A phenylalanine near the end of the target chain stood out in this site, surrounded by side chains from a nanobody's framework and binding loops (CDRs). The target was a bacterial BRCT domain-containing protein, possibly just one domain of it. All structures and binding effects described here were predicted by a model, and none is an experimental finding.

Target sequence: MAGKTFVLSGALESMGRQEATEKIEALGGKVSGSVSKKTDFLLSGEKSGSKYTKAQELGIAIIDEDAFLALVTGGGFDL

Starting nanobody: QVQLQESGGGVVGPGGSLRLACAFSGRPFSLINMAWFRQTPGEERDFVAAINTISGRTSYGDFVEGRFTITRDNAKNTVNLQMNFLKPEDTADYYCAALVLTPLLLLKVYWGQGTQVTVSS

Predicted structure:
């Protein structure tokens, strides 16, 4: 995750937004409030709405909760 | 569609070695990472090791302590986990996982069925 910018959208079942932000930052990532061309990933929970649509329009890769959990467990995959 | 098949599990004494293999098949698109996780009944899955399929960079869970090595065999389209100096606490189901970017730009994790490793005296 080092050097990658994330936007959180929707609600995760396993954790709140603050916990998700902390896990991303601990692995060297950054969380932004809005989707832009500088966004690397959208972390999509349930009911993601307009941020999900914006990410698709901008060609931003989208991570569902299962993939996110695998990424942050024990230091995670290297993106 | 992606399919993962683990093999190489079994029973070994303390201090022994096993080599797990994970065969990846199916297609599509970008395979980003492959990894091994393990799980004991009633507990959450633990991260064991991962390899980035482009850079070859590897990472390991803290409990590995240099005993395991993940490698990728491009010729056989497999990822291996060499496990040395096995301890009873390494007893678990070991799962292969693949991190894949789909054509719709969705980053998905696919899981294998698991292979049991048992370390007993």

That phenylalanine, target Phe77, met binder Asn33, Ala35, Phe37, Leu99 and Val109. Nearby, the CDR3 backbone hydrogen-bonded to that of target Ile62. Each round made replacements in the reference, the best binder so far, and was judged against it.

## Round 1: Position 33

Asn33Ile was predicted to come out ahead of the starting design and became the reference. This CDR1 residue gave up a hydrogen bond to the backbone of target Asp78, but kept target Phe77 and added target Leu79. A nonpolar side chain probably suited these hydrophobic neighbours better.

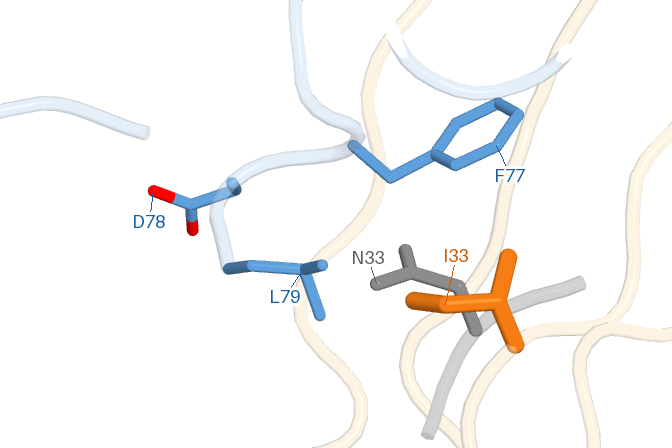
Asn33Ile is shown with target Phe77, Asp78 and Leu79, with the old side chain gray, the new one orange and target residues blue. The close-ups each come from a single predicted structure, whose polar contacts are dashed; only those that persist from model to model count as bonds in the text.

## Round 2: Position 108

For Lys108Met, the computed verdict was neutral, and lysine stayed. The CDR3 salt bridge to target Asp64 disappeared, leaving methionine only grazing target Asp64 and Ala67. A new backbone hydrogen bond between binder Leu107 and target Asp64 may have helped compensate.

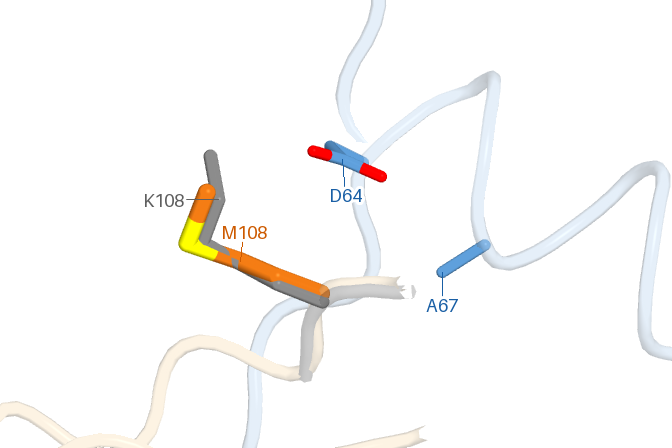
Lys108Met is shown with target Asp64 and Ala67.

## Round 3: Position 101

With Leu101Met, predicted affinity held, so the reference stood. In CDR3, methionine rested against target Ala61, which leucine had only brushed, but the closer contact brought no evident benefit.

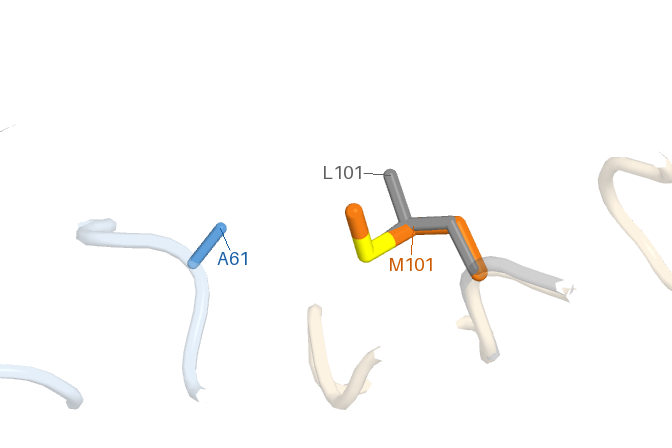
Leu101Met appears beside target Ala61.

## Round 4: Positions 35 and 109

Ala35Met/Val109Lys was expected to fall far behind the reference and was discarded. Binder Ala35 in CDR1 had touched target Phe77, and Val109 in CDR3 had lain against target Asp66, Ala67 and Ala70. The variant could not be placed reliably. Crowding or a buried charge was plausible, but neither replacement was tried alone.

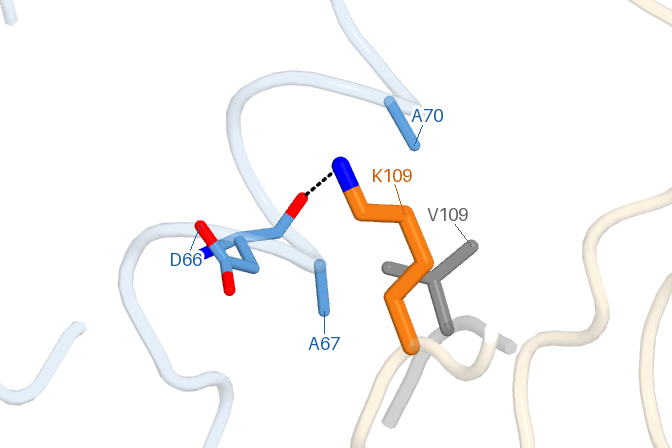
Val109Lys is shown with target Asp66, Ala67 and Ala70.

## Round 5: Position 33

The computed verdict on Ile33Phe was a loss, and isoleucine stayed. The ring kept contact with target Phe77 but not Leu79, while binder Ala35 lost its hold on Phe77. An aromatic group may have been too bulky here.

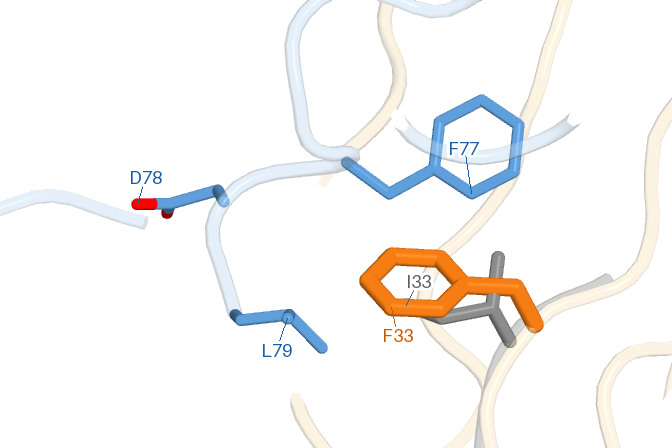
Ile33Phe appears with target Phe77, Asp78 and Leu79.

## Round 6: Positions 106 and 107

As a result of Leu106Pro/Leu107His, predicted affinity fell sharply, and the pair was dropped. These CDR3 leucines had contacted target Ile62 and Ile63, respectively, and no dependable binding arrangement emerged without them. Proline might have distorted the neighbouring backbone pairing, or histidine might have been too polar.

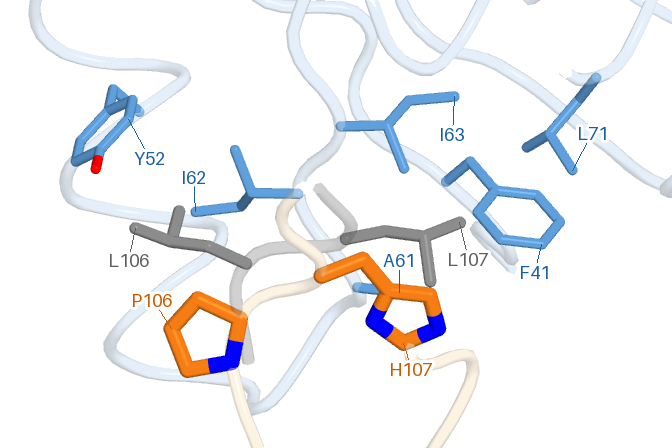
Leu106Pro/Leu107His is shown with target residues including Phe41, Tyr52, Ile62 and Ile63.

## Round 7: Position 106

Leu106Gly was predicted to trail far behind the reference and was rejected. It removed the side chain that had leaned on target Ile62, and the binder's placement became uncertain. Lost hydrophobic contact and a more flexible backbone could both have contributed.

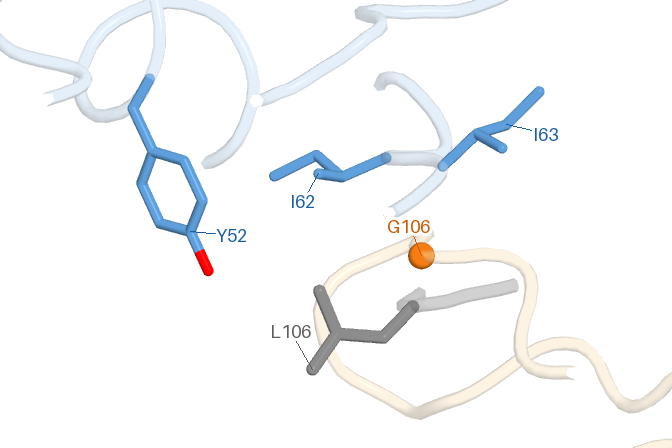
Leu106Gly is laid onto the earlier design's pose beside target Tyr52, Ile62 and Ile63.

## Round 8: Positions 33 and 106

For Ile33Leu/Leu106Phe, the modelled verdict was a loss, and neither was kept. Binder Leu33 retained target Phe77 but lost Leu79. Binder Phe106 reached target Tyr52 as well as Ile62, and binder Trp111 gained a hydrogen bond to target Asp66. Added contacts thus did not guarantee a better design.

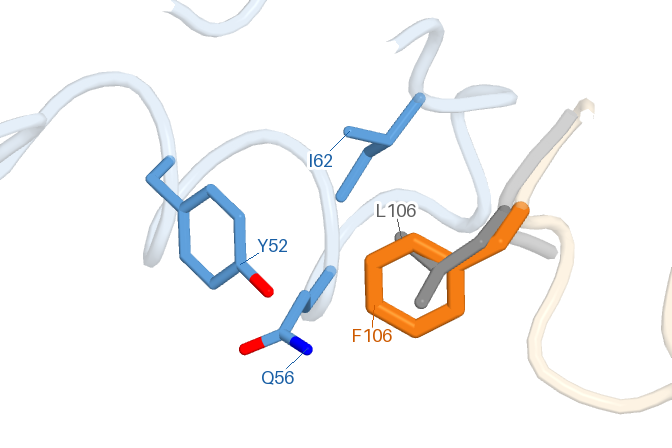
Leu106Phe appears with target Tyr52, Gln56 and Ile62.

## Round 9: Positions 33 and 106

As a result of Ile33Val/Leu106Ile, predicted affinity increased, and this design became the reference. Binder Val33 kept target Phe77 but lost Leu79, and Ile106 only skimmed target Tyr52 and Ile62. Meanwhile, binder Leu99 settled against target Ala67 and Phe77. The compact, beta-branched side chains may have let the loops sit better, although their separate contributions were unresolved.

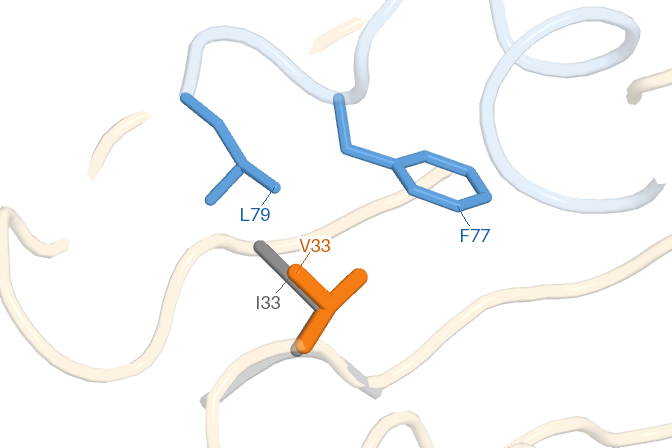
Ile33Val is shown with target Phe77 and Leu79.

## Round 10: Positions 32 and 109

Ile32Tyr/Val109Tyr was expected to come out far behind the reference and was set aside. Binder Ile32 in CDR1 had lightly touched target Leu79, while Val109 had sat against target Asp66 and Ala67. No trustworthy complex emerged, perhaps because the helical surface facing position 109 left little room for tyrosine.

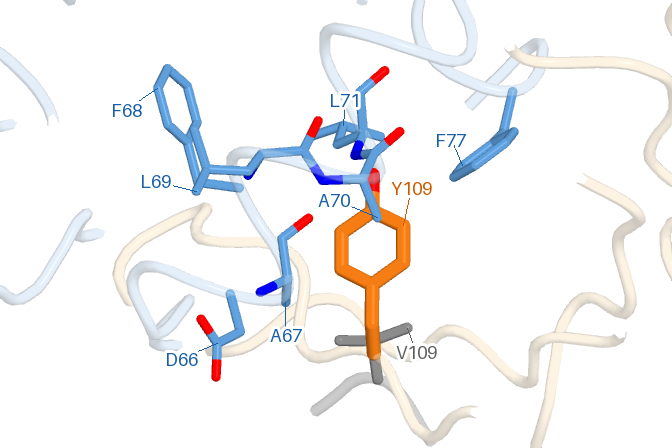
Val109Tyr is laid onto the earlier design's pose near target residues including Asp66, Ala67, Ala70 and Phe77.

## Round 11: Position 50

The computed verdict on Ala50Val was a loss, so alanine remained in CDR2. Both side chains contacted target Phe77, but with valine, binder Leu99 lost target Ala67 and Phe77. The extra bulk probably disturbed packing around the ring.

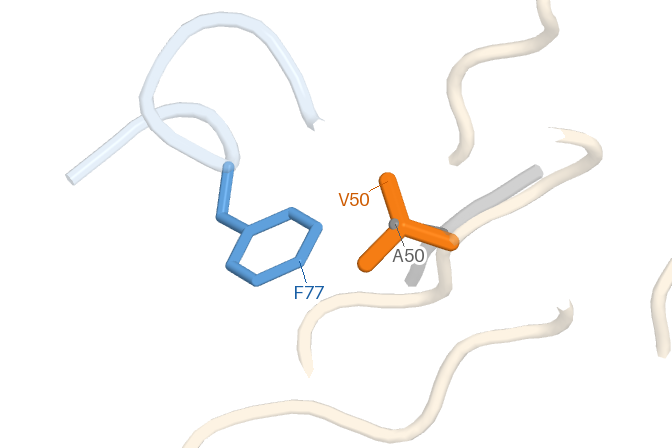
Ala50Val appears beside target Phe77.

## Round 12: Positions 57 and 107

With Arg57Val/Leu107Ile, predicted affinity rose, giving a new reference. In CDR2, valine still touched target Asp78 but could not form arginine's salt bridge. Binder Ile107 kept leucine's contacts with target Ile62 and Ile63, adding packing against target Phe41 and a backbone hydrogen bond to target Asp64. Binder Ile32 and Val33 also engaged target Leu79, although some contacts with target Phe77 and Thr73 lapsed. Better CDR3 seating may have outweighed the losses, but the gain belonged to the pair.

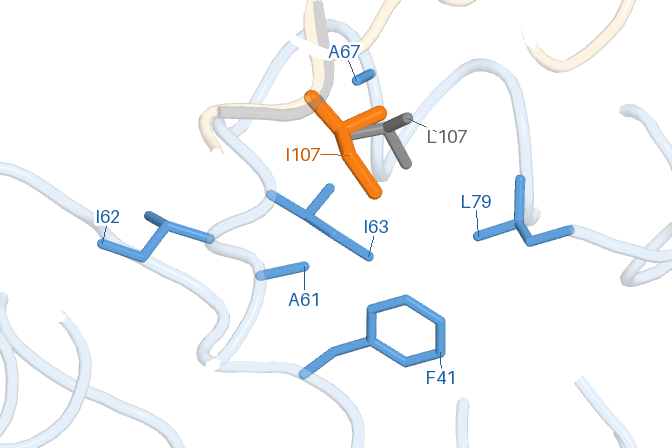
Leu107Ile is shown with target residues including Phe41, Ile62 and Ile63.

## Round 13: Position 32

Ile32Leu was predicted to come out level with the reference, which was retained. Leucine lost the contact with target Leu79 and found no stable substitute, suggesting that this contact mattered little.

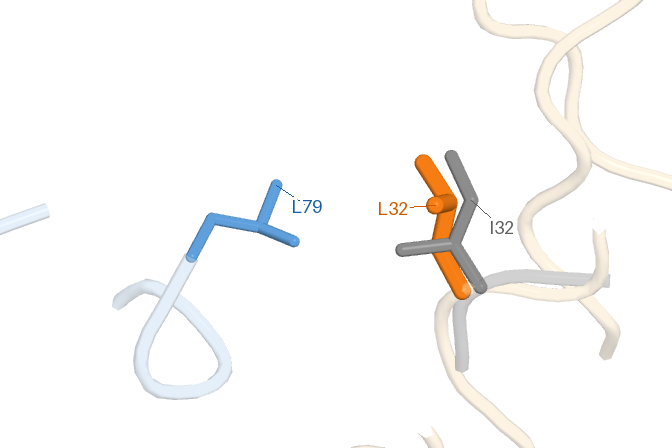
Ile32Leu appears beside target Leu79.

## Round 14: Positions 101 and 103

For Leu101Ile/Pro103Arg, the modelled verdict was neutral, and neither was adopted. Binder residue 101 still only grazed target Ala61, and residue 103 had no lasting target contact before or after. Their peripheral location in CDR3 probably explained the tolerance.

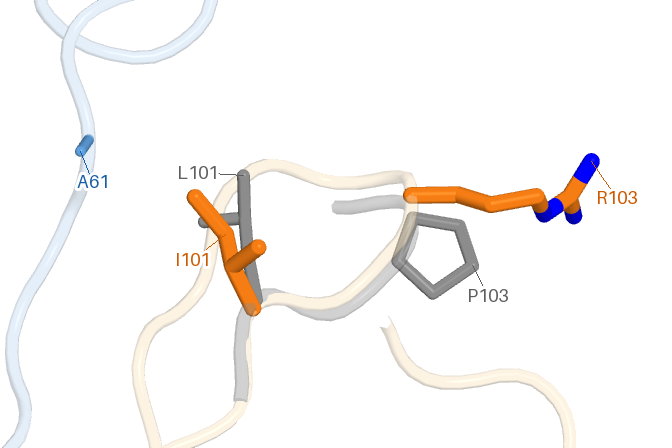
Leu101Ile/Pro103Arg is shown with target Ala61.

## Round 15: Positions 59 and 109

As a result of Ser59Val/Val109Phe, predicted affinity dropped steeply, and the reference stood. In CDR2, residue 59 shifted its faint contact from target Phe77 to Gly74. Binder Phe109 kept target Ala67 and exchanged Asp66 for Ala70 and Phe77. Elsewhere, CDR1 lost target Leu79, and binder Ser55 lost its hydrogen bond to target Asp78. The larger ring may have displaced the binder, though Val59 could have shared the blame.

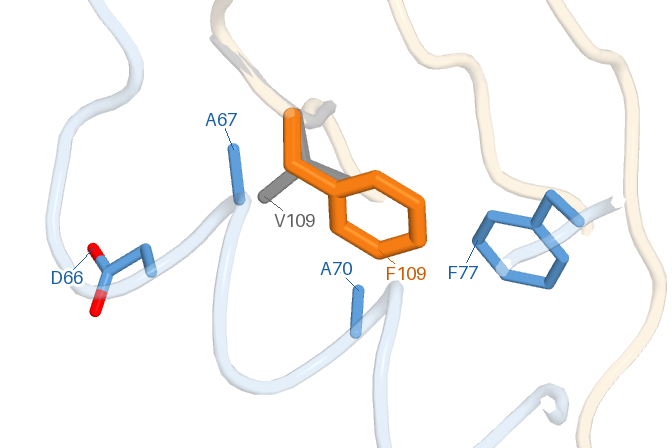
Val109Phe appears with target Asp66, Ala67, Ala70 and Phe77.

## Round 16: Position 107

Ile107Tyr was expected to draw level with the reference, so isoleucine stayed. Tyrosine preserved the contacts with target Phe41, Ile62 and Ile63 and added Ala61, but lost the backbone hydrogen bond to target Asp64. This position apparently had room for a ring.

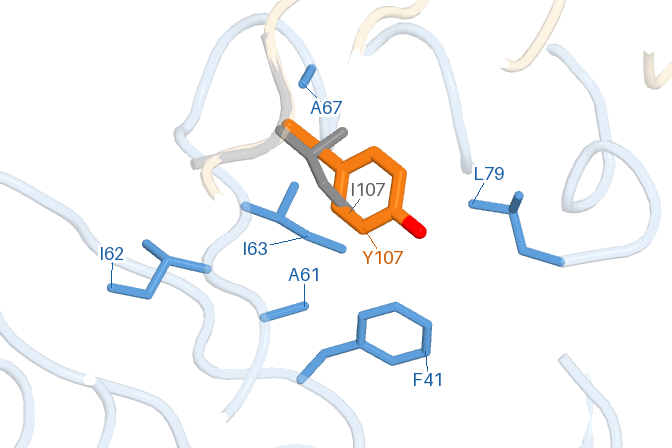
Ile107Tyr is shown with target residues including Phe41, Ala61, Ile62 and Ile63.

## Round 17: Positions 59 and 106

The computed verdict on Ser59Ala/Ile106Thr was a large loss, and the pair was rejected. Both positions kept their faint contacts, 59 with target Phe77 and 106 with target Tyr52 and Ile62. However, binder Ser55 and Ile107 lost their hydrogen bonds to target Asp78 and Asp64, respectively, and binder Val33 lost target Leu79. Polar threonine may have unsettled CDR3, but the local contacts did not explain so large a decline.

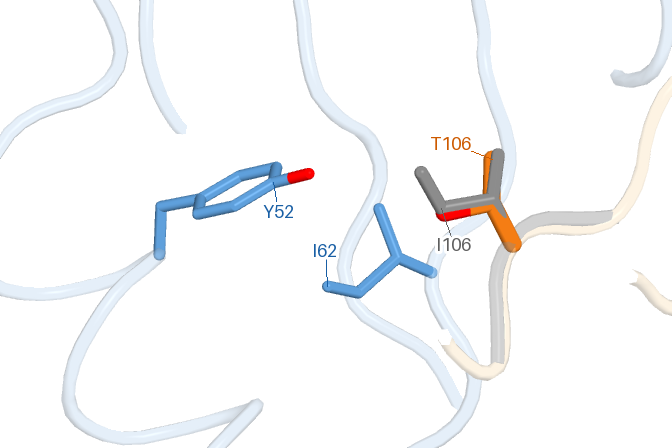
Ile106Thr appears with target Tyr52 and Ile62.

## The resulting design

The best design came from round 12. It carried Asn33Val/Arg57Val/Leu106Ile/Leu107Ile and was predicted to be far better than the start, with a confidently modelled interface.

Final sequence: QVQLQESGGGVVGPGGSLRLACAFSGRPFSLIVMAWFRQTPGEERDFVAAINTISGVTSYGDFVEGRFTITRDNAKNTVNLQMNFLKPEDTADYYCAALVLTPLLIIKVYWGQGTQVTVSS

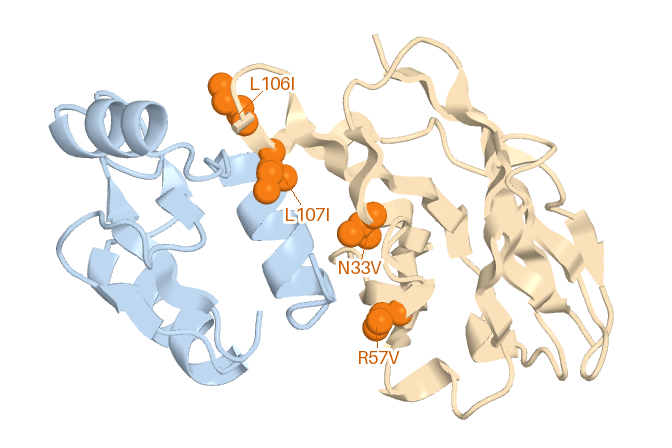
The whole final complex is shown with the target pale blue, the binder pale orange and side chains that differ from the start as orange spheres.

## What this target wanted

The predictions favored compact nonpolar side chains around target Phe77, with valine or isoleucine at binder position 33 and alanine at 50, supported by binder Phe47 and Leu99. At target Asp78, the best design had hydrogen bonds from binder Asn52 and Ser55 and did without a salt bridge.

They also favored CDR3 backbone pairing with target Ile62 and Asp64, with isoleucine or leucine at binder position 106, isoleucine or tyrosine at 107 against target Phe41 and Ile63, and valine at 109. Binder positions 32, 101, 103 and 108 tolerated the replacements tried.

The predictions argued against phenylalanine at binder position 33, extra bulk at 50 and glycine at 106. Proline or threonine at 106 and large side chains at 109 also looked best avoided, although that evidence came only from paired replacements.